The target is an N-acetyltransferase from Gammaproteobacteria, or possibly one domain of it. The site lies across several of its strands and their neighboring loops, and mixes charged side chains with exposed nonpolar ones.

Target sequence: MIELRDTVADELATFCEMDRDADTREHITLYSLKEHQREFERADIVYLSIYAASKLAGYFILALDPDSRSVEFRRIVVSAKGSGIGQAAIAAMETYCIERLQRQRIWLDVFESNSRGRHIYQKLGYRQCDNAESDGRNLLLMQKHLGAGVP

The starting design, a 90-residue minibinder: MVRELARGKSYLMEITVSNESKEEAARRAQREVEEYLRSQGIRNFRVVVKYGSLHTDPDPDIRWFIYVYRLEDGEEVRFWVKVRNTGARR

Here is the predicted structure of the unmutated complex.
Amino acid sequence: MIELRDTVADELATFCEMDRDADTREHITLYSLKEHQREFERADIVYLSIYAASKLAGYFILALDPDSRSVEFRRIVVSAKGSGIGQAAIAAMETYCIERLQRQRIWLDVFESNSRGRHIYQKLGYRQCDNAESDGRNLLLMQKHLGAGVP
Amino acid sequence: MVRELARGKSYLMEITVSNESKEEAARRAQREVEEYLRSQGIRNFRVVVKYGSLHTDPDPDIRWFIYVYRLEDGEEVRFWVKVRNTGARR
């Protein structure tokens, strides 16, 4: 069973350890503990802890957009790759966005070259909505609209 | 007009244009960000991420753009540009 909890500051050191696992660190920008602490304290940044069977299994970083309707899905880290925890956690995070954050749209970017990531998000109901560029590399923007009829 | 969403990290700009394409609005938005940076005494900066139109606002005249800049001290700053385009449907 996947459960999301609001992150507490004491968990950030563990997130640094998770980030540096060999299967993870090549896919993300590595934050120091201080960088995690600075981000954690921002009013527009939301950290969520992922618990599987009551054990810390990963985390999210989300950003609250100034349009008051959208959330940027910035990061997911899951310590047990390929276990289905990531997909279950994303579904739980989408519910959190509607119910707790009252946001009706989630968006993310993914490198155009990342076929696996694009395929995973498409299966989860995300659809391409635009393009972007990062240092000359093409990004695809994908989005999912949540909860029809929510004001 | 520029509003701080998080000091030194994230800012919101609001601009109005008329009868511009999505591409023209994006170029205008980026110019406004760079003019703002220069007005703050920041001489050396580089755009590192350009997001296109991120979402459909409930108001069909509004588009949101994001630009991420790296400054000479290595800090990255995000600008949100809310663009109202009075001719967007034409």
């Amino acid at each position: 069973m996947i459960e999301l909890r609001d992150t507490v500051a004491d968990e950030l050191a563990t997130f640094c350890e998770m980030d540096r696992d060999a299967d993870t660190r090549e896919h993300i920008t590595l934050y120091s503990l201080k960088e995690h602490q600075r981000e954690f304290e921002r009013a527009d940044i939301v950290y969520l802890s992922i618990y599987a069977a009551s054990k810390l299994a990963g985390y999210f970083i989300l950003a609250l957009d100034p349009d008051s309707r959208s959330v940027e899905f910035r990061r997911i880290v899951v310590s047990a790759k390929g276990s289905g925890i990531g997909q279950a956690a994303i579904a739980a995070m989408e519910t959190y966005c509607i119910e707790r954050l009252q946001r009706q749209r989630i968006w993310l970017d993914v490198f155009e070259s990342n076929s696996r990531g694009r395929h995973i998000y498409q299966k989860l109901g995300y659809r391409q909505c635009d393009n972007a560029e990062s240092d000359g590399r093409n990004l695809l923007l994908m989005q999912k609209h949540l909860g029809a009829g929510v004001p | 007009m520029v509003r701080e969403l998080a000091r030194g990290k994230s800012y919101l700009m609001e601009i109005t244009v008329s009868n511009e394409s999505k591409e023209e609005a994006a170029r205008r938005a980026q110019r406004e960000v760079e003019e703002y940076l220069r007005s703050q005494g920041i001489r050396n900066f580089r755009v590192v991420v350009k997001y296109g139109s991120l979402h459909t606002d409930p108001d069909p005249d509004i588009r949101w753009f994001i630009y991420v800049y790296r400054l000479e001290d290595g800090e990255e700053v995000r600008f949100w540009v809310k663009v109202r385009n009075t001719g967007a449907r034409r």

Every structure and outcome here is computed, and none comes from a binding measurement. Each design makes substitutions in the binder and is compared with the working design, the best one so far.

## Design 1: positions 50 and 51

What do K50→R and Y51→E do to the starting design? Binder K50 pairs its backbone with target E133, while Y51 lies against target W107, D109, A132 and L141 and hydrogen-bonds to D109.

Computed binding goes down, and the starting design stays. R50 keeps the backbone pairing and adds a salt bridge to E133. E51, however, replaces the hydrogen bond with a negative charge beside acidic D109, which is the likelier cause.

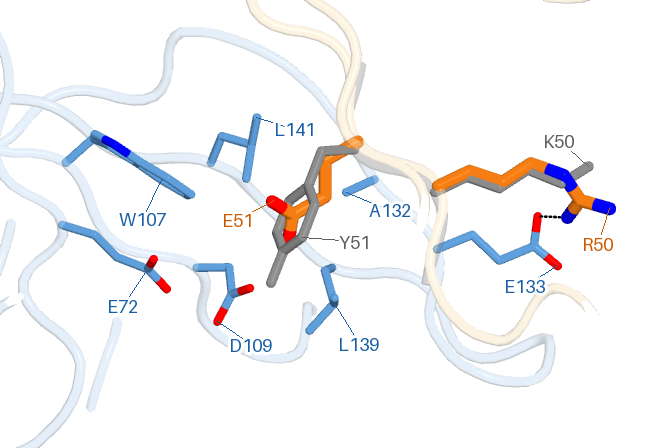
Y51→E and K50→R near target W107, D109 and E133, with old side chains in gray, new ones in orange and target residues in blue. Only one of the repeated predictions is pictured each time, with dashes for its possible hydrogen bonds; some don't hold up in repeat predictions, and the text doesn't count them.

## Design 2: positions 51 and 64

How does Y51→R fare together with W64→V? The tyrosine sits by target W107 and D109, and the tryptophan covers target P66 and D67.

The pair lowers computed binding and is dropped. R51 forms salt bridges with target E72 and D109, but V64 has no lasting contact. The new charge pairs apparently cannot make up for losing one or both aromatic side chains.

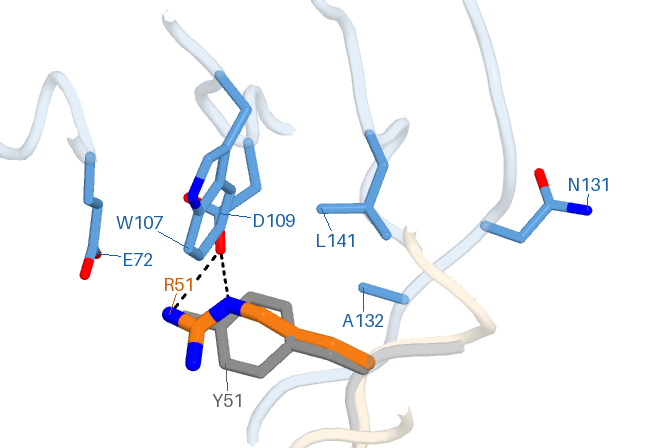
Y51→R among target E72, W107, D109 and L141.

## Design 3: positions 42 and 56

Binder loop residues I42 and T56 make no steady contact with the target. What follows from I42→T and T56→P?

Computed binding goes up, and this becomes the working design. T42 stays out of contact, while P56 rests against target R105 and hydrogen-bonds through its backbone to target R69. Binder H55 now meets target W107, although binder G52 loses its backbone bond to target N131. Proline restricts backbone motion and may hold the loop in a useful shape, but its effect is not isolated.

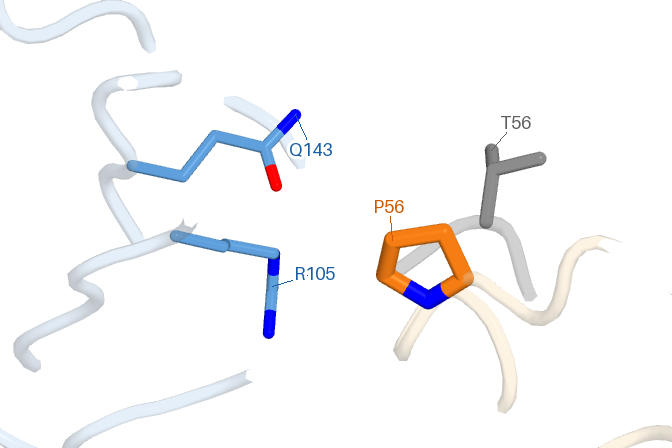
T56→P beside target R105 and Q143.

## Design 4: positions 9 and 54

Binder K9 leans on target R42, and the backbone of loop residue L54 hydrogen-bonds to target D130. What happens with K9→R and L54→V?

Down goes computed binding, so neither is kept. R9 only grazes R42, while V54 touches target L141 and bonds through its backbone to target R105. Binder K22 picks up a salt bridge to D130. The weaker contact at position 9 may matter, but these mixed changes give no clear explanation.

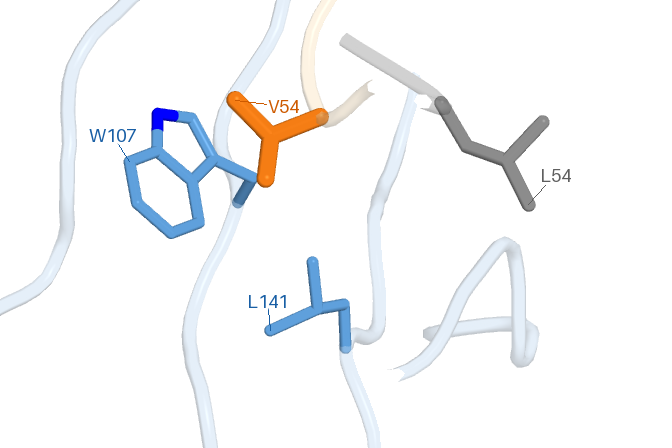
L54→V near target W107 and L141, with the old binder laid onto the new pose.

## Design 5: positions 50 and 78

What if K50→F and R78→Y bring in aromatic rings? K50 pairs its backbone with target E133, and R78 forms a salt bridge with target E72 while lying near the like-charged target R74.

Computed binding drops steeply, and the design is discarded. The model cannot place the binder with confidence, so the new contacts are unknown. Removing positive charges from beside an acidic surface, including the partner of E72, is a plausible cause.

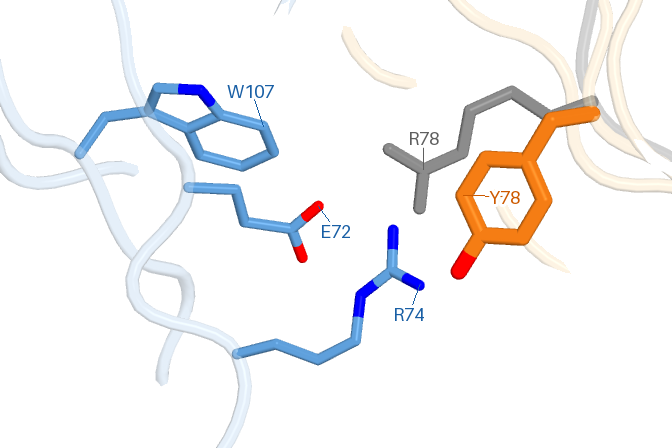
R78→Y with target E72, R74 and W107.

## Design 6: positions 6 and 50

Binder A6 just brushes target R42 and D44, and K50 is paired with target E133. Where do A6→E and K50→Q lead?

They bring computed binding down and are set aside. Q50 preserves the backbone pairing. E6 lies against R42 but also comes close to D44, so repulsion between the acids may contribute, as may the loss of the lysine's charge.

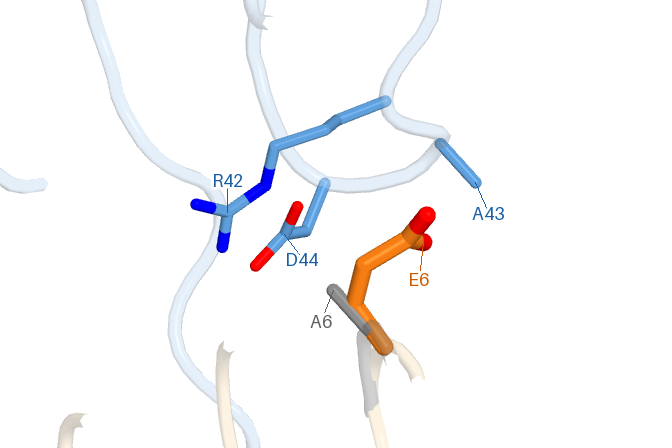
A6→E facing target R42, A43 and D44.

## Design 7: positions 6 and 48

What is the effect of A6→K with V48→A? A6 lightly touches target R42 and D44, while V48 both contacts target D135 and pairs backbones with it.

A large fall in computed binding leaves the working design unchanged. K6 makes only slight contact with target A43, and A48 retains the backbone bond but gives up the packing. These small shifts do not explain so large a loss.

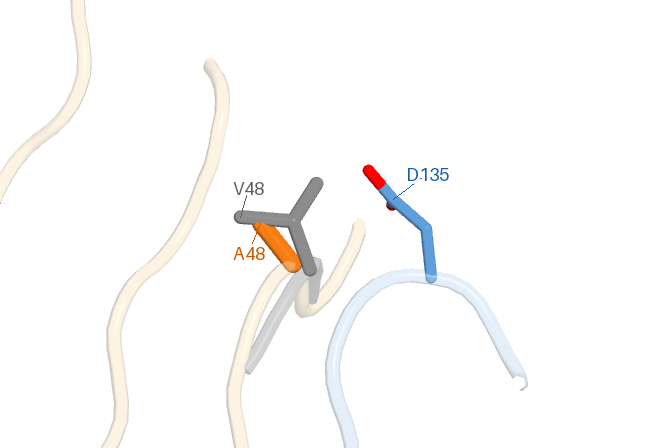
V48→A next to target D135.

## Design 8: positions 5 and 66

Binder L5 rests on target P66, and binder I66 on target W107. Do the conservative substitutions L5→I and I66→V matter?

Computed binding holds about level, and the working design stands. I5 keeps P66 and also reaches target D44, while V66 no longer touches W107 consistently. Either that contact is dispensable or the two changes offset each other.

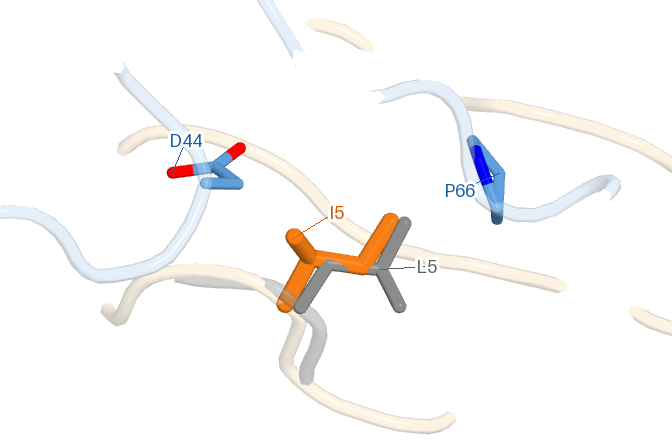
L5→I beside target D44 and P66.

## Design 9: positions 54 and 66

What comes of combining L54→V with I66→A? The leucine's backbone bonds to target D130, and the isoleucine lies against target W107.

This time computed binding goes up, and both substitutions are carried forward. V54 only skims target R105 and L141, and A66 has no steady contact. The gains appear elsewhere: binder K9 and K22 form salt bridges with target E39 and D130, and binder G52 regains its backbone bond to target N131. Smaller side chains may let the binder settle more closely. Since V54 also appears in design 4, its value seems to depend on its companion substitution.

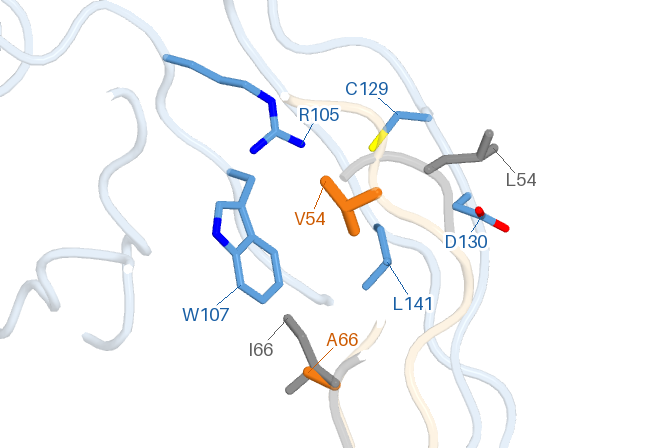
L54→V and I66→A around target R105, W107, D130 and L141.

## Design 10: positions 49 and 80

Binder V49 touches target S134, and W80 spreads over target D65, P66 and W107. How does the design respond to V49→K and W80→T?

Computed binding rises, making this the new working design. K49 forms a salt bridge with target D109 and lies along target S134 and L139. T80 keeps only P66, which binder L12 now touches too. Lysine seems well suited here, with a nonpolar stem for packing and a charged tip for the acid, though the smaller residue at 80 may also help.

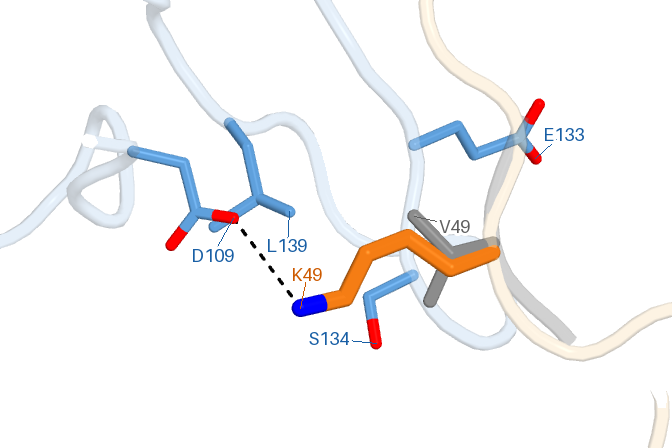
V49→K with target D109, S134 and L139.

## Design 11: positions 5 and 49

What do L5→S and K49→R change? L5 sits against target P66, and K49 bridges to target D109 while touching target S134 and L139.

Computed binding goes down sharply, and the pair is rejected. R49 reproduces the lysine's contacts, but the binder shifts. S5 now hydrogen-bonds to target E72 and R74, and binder E4 meets target I28 and T29. Losing the nonpolar contact with P66 probably unseats this part of the binder.

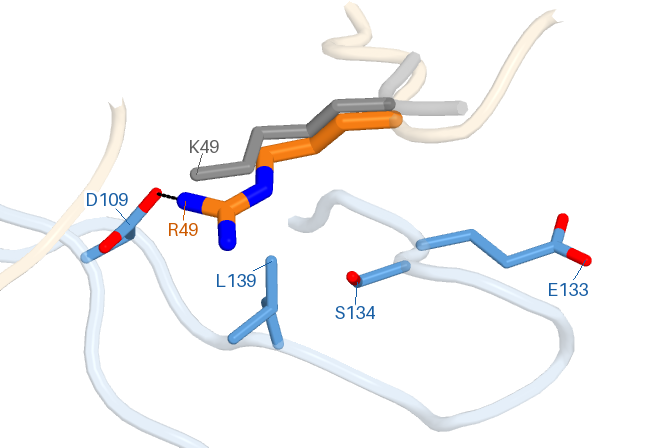
K49→R near target D109, S134 and L139.

## Design 12: positions 51 and 75

Binder Y51 contacts target W107, A132 and L141 and hydrogen-bonds to target D109, whereas binder E75 hardly reaches target R38. What results from Y51→E and E75→R?

The result is a large drop in computed binding, and neither is kept. E51 retains only its packing with A132 and crowds the negative charge of D109. R75 makes no stable contact, and binder K49 loses target L139. Together with design 1, this suggests that an acid is a poor fit at 51.

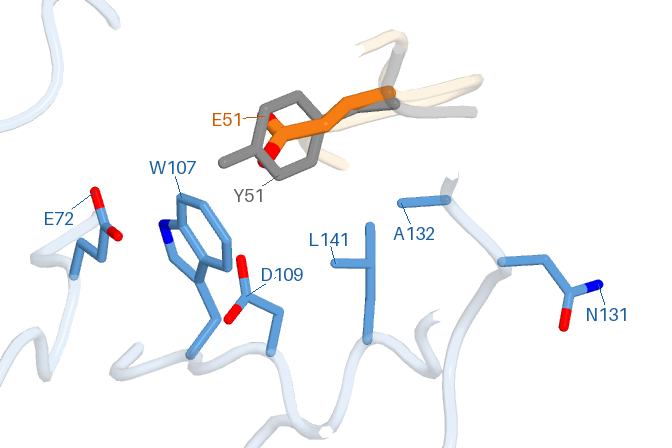
Y51→E among target W107, D109, A132 and L141.

## Design 13: positions 22 and 48

Helix residue K22 of the binder forms a salt bridge with target D130, and V48 pairs its backbone with target D135. How do K22→R and V48→A compare?

Computed binding scarcely moves, so the working design remains. Both interactions survive, as arginine keeps the charge and backbone pairing needs no large side chain. This points toward A6→K as the trouble in design 7, although the surrounding sequence has since changed.

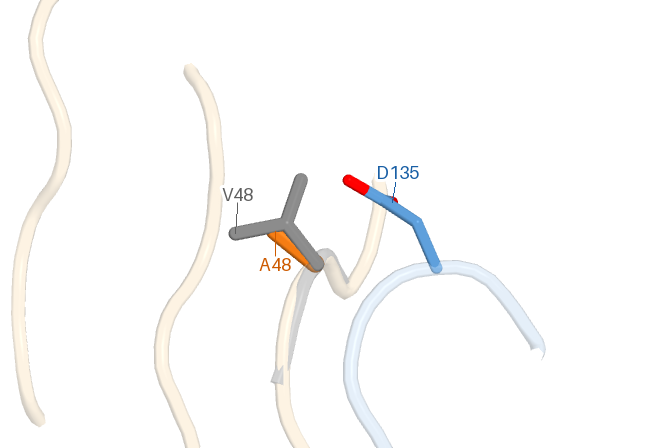
V48→A alongside target D135.

## Design 14: positions 55 and 80

Binder H55 nestles against target D65, D67 and W107 and hydrogen-bonds to target R105, while T80 touches target P66. What happens after H55→Q and T80→V?

Computed binding falls a long way, and the design is abandoned. V80 keeps P66. Q55 hydrogen-bonds to target D67 and S70 and touches R105, but leaves D65 and W107. Binder P56 also loses its bond to target R69, and binder W64 loses P66. The histidine ring may be what seats this loop.

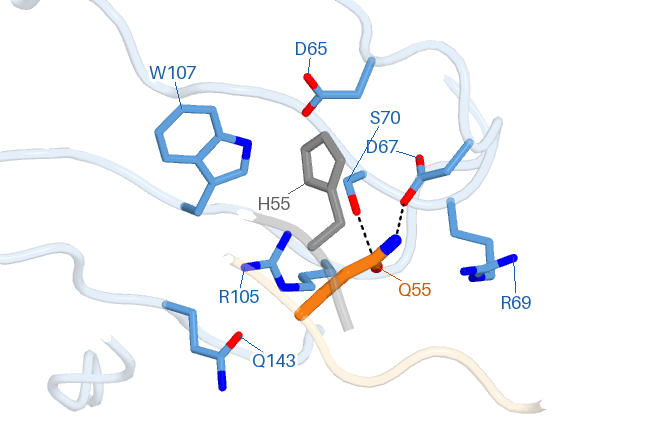
H55→Q amid target D65, D67, S70, R105 and W107.

## Design 15: positions 53 and 55

And S53→N with H55→F? The serine's backbone bonds to target D130, and the histidine contacts target D65, D67, R105 and W107.

Computed binding is essentially unchanged, and the working design is retained. N53 keeps the backbone bond. F55 gives up the hydrogen bond to R105 but lies against target D65, P66, D67, S70 and W107. Binder K22 and G52 lose their bonds, while binder V48 and Y51 gain packing. A flat ring at 55 seems to matter more than its hydrogen bond.

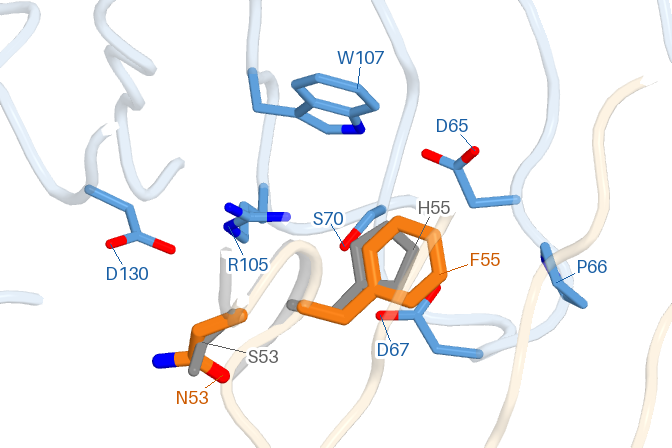
H55→F and S53→N with target D65, D67, W107 and D130.

## Design 16: positions 12 and 49

Binder L12 touches target P66, and K49 reaches target D109, S134 and L139. What do L12→F and K49→E bring?

They send computed binding down and are not adopted. F12 still touches P66, but E49 sets a like charge beside D109 and loses L139. The bonds from binder K22 and G52 also disappear. Turning an attraction into a repulsion is the probable cause.

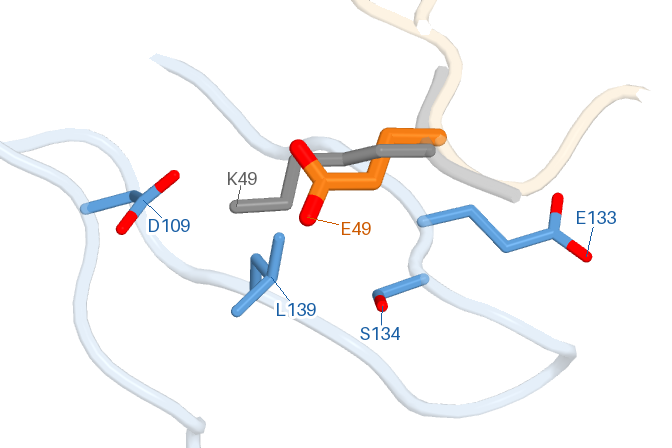
K49→E near target D109, S134 and L139.

## Design 17: positions 48 and 55

How do V48→E and H55→G fare? V48 is backbone-paired with target D135, and H55 sits among target D65, D67, R105 and W107.

Computed binding goes far down, and the working design stays. E48 keeps the pairing but places its charge near acidic D135. G55 has only a faint contact with R105. Repulsion, the missing ring and a more flexible loop could all contribute.

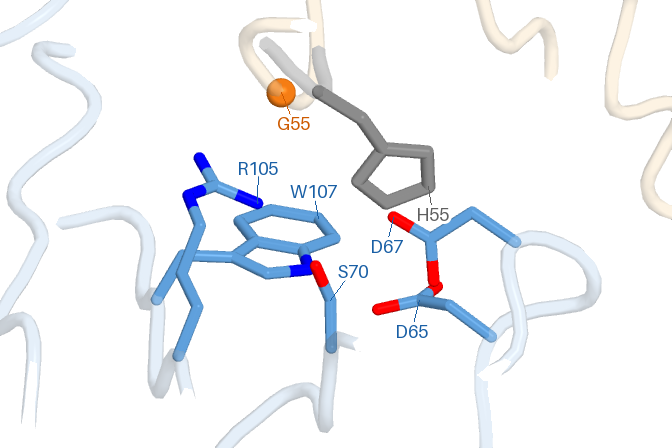
H55→G with target D65, D67, R105 and W107.

## Design 18: positions 5 and 49

Binder L5 lies on target P66, and K49 supplies the salt bridge to target D109. What is the outcome of L5→A and K49→Y?

The loss in computed binding is large, and both are discarded. No reliable pose emerges, so contacts cannot be read. The pair shrinks a nonpolar anchor and removes a complementary charge, and either could be responsible.

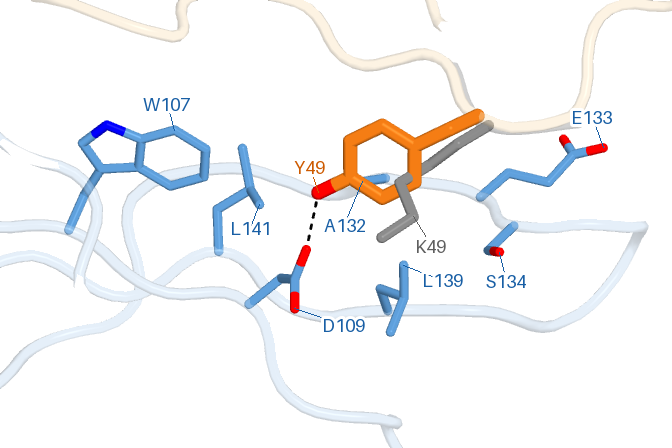
K49→Y near target W107, D109, S134 and L139.

## The best design

Design 10 is the best overall, carrying I42→T, V49→K, L54→V, T56→P, I66→A and W80→T. Its computed binding is far above that of the start, and its interface is predicted with confidence.

Its sequence: MVRELARGKSYLMEITVSNESKEEAARRAQREVEEYLRSQGTRNFRVVKKYGSVHPDPDPDIRWFAYVYRLEDGEEVRFTVKVRNTGARR

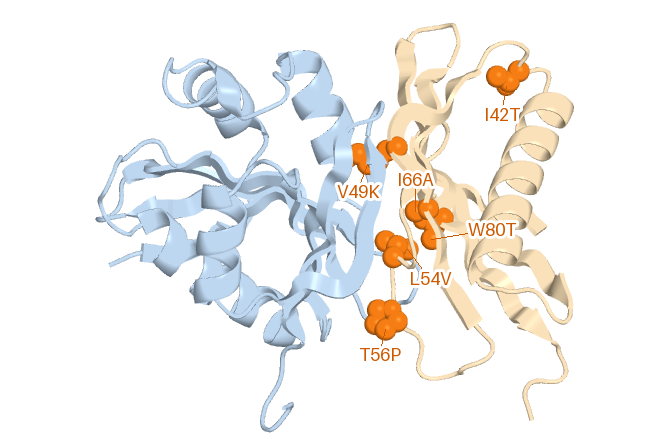
The final complex, with the target in pale blue, the binder in pale orange and side chains that differ from the start as orange spheres.

## What this target wants

The predictions favor a binder whose backbone, at positions 48, 50 and 52, pairs with target D135, E133 and N131. Positive side chains suit the surrounding target acids: binder K49 for D109, R46 for D135, lysine or arginine at 22 for D130, R78 for E72 and K9 for E39.

They also favor tyrosine at binder position 51, against target W107 and D109, and a ring such as histidine or phenylalanine at 55, followed by proline at 56. Target P66 is best met by leucine or isoleucine at binder position 5, with L12 and W64 alongside. Small residues suffice at binder positions 54, 66 and 80.

The predictions argue against acids at binder positions 48, 49 and 51, long charged side chains at 6, a small residue at 5 and loss of the ring at 55. Every replacement of binder K50 also comes with lower computed binding. Because all substitutions are made in pairs, these preferences for individual positions remain inferences.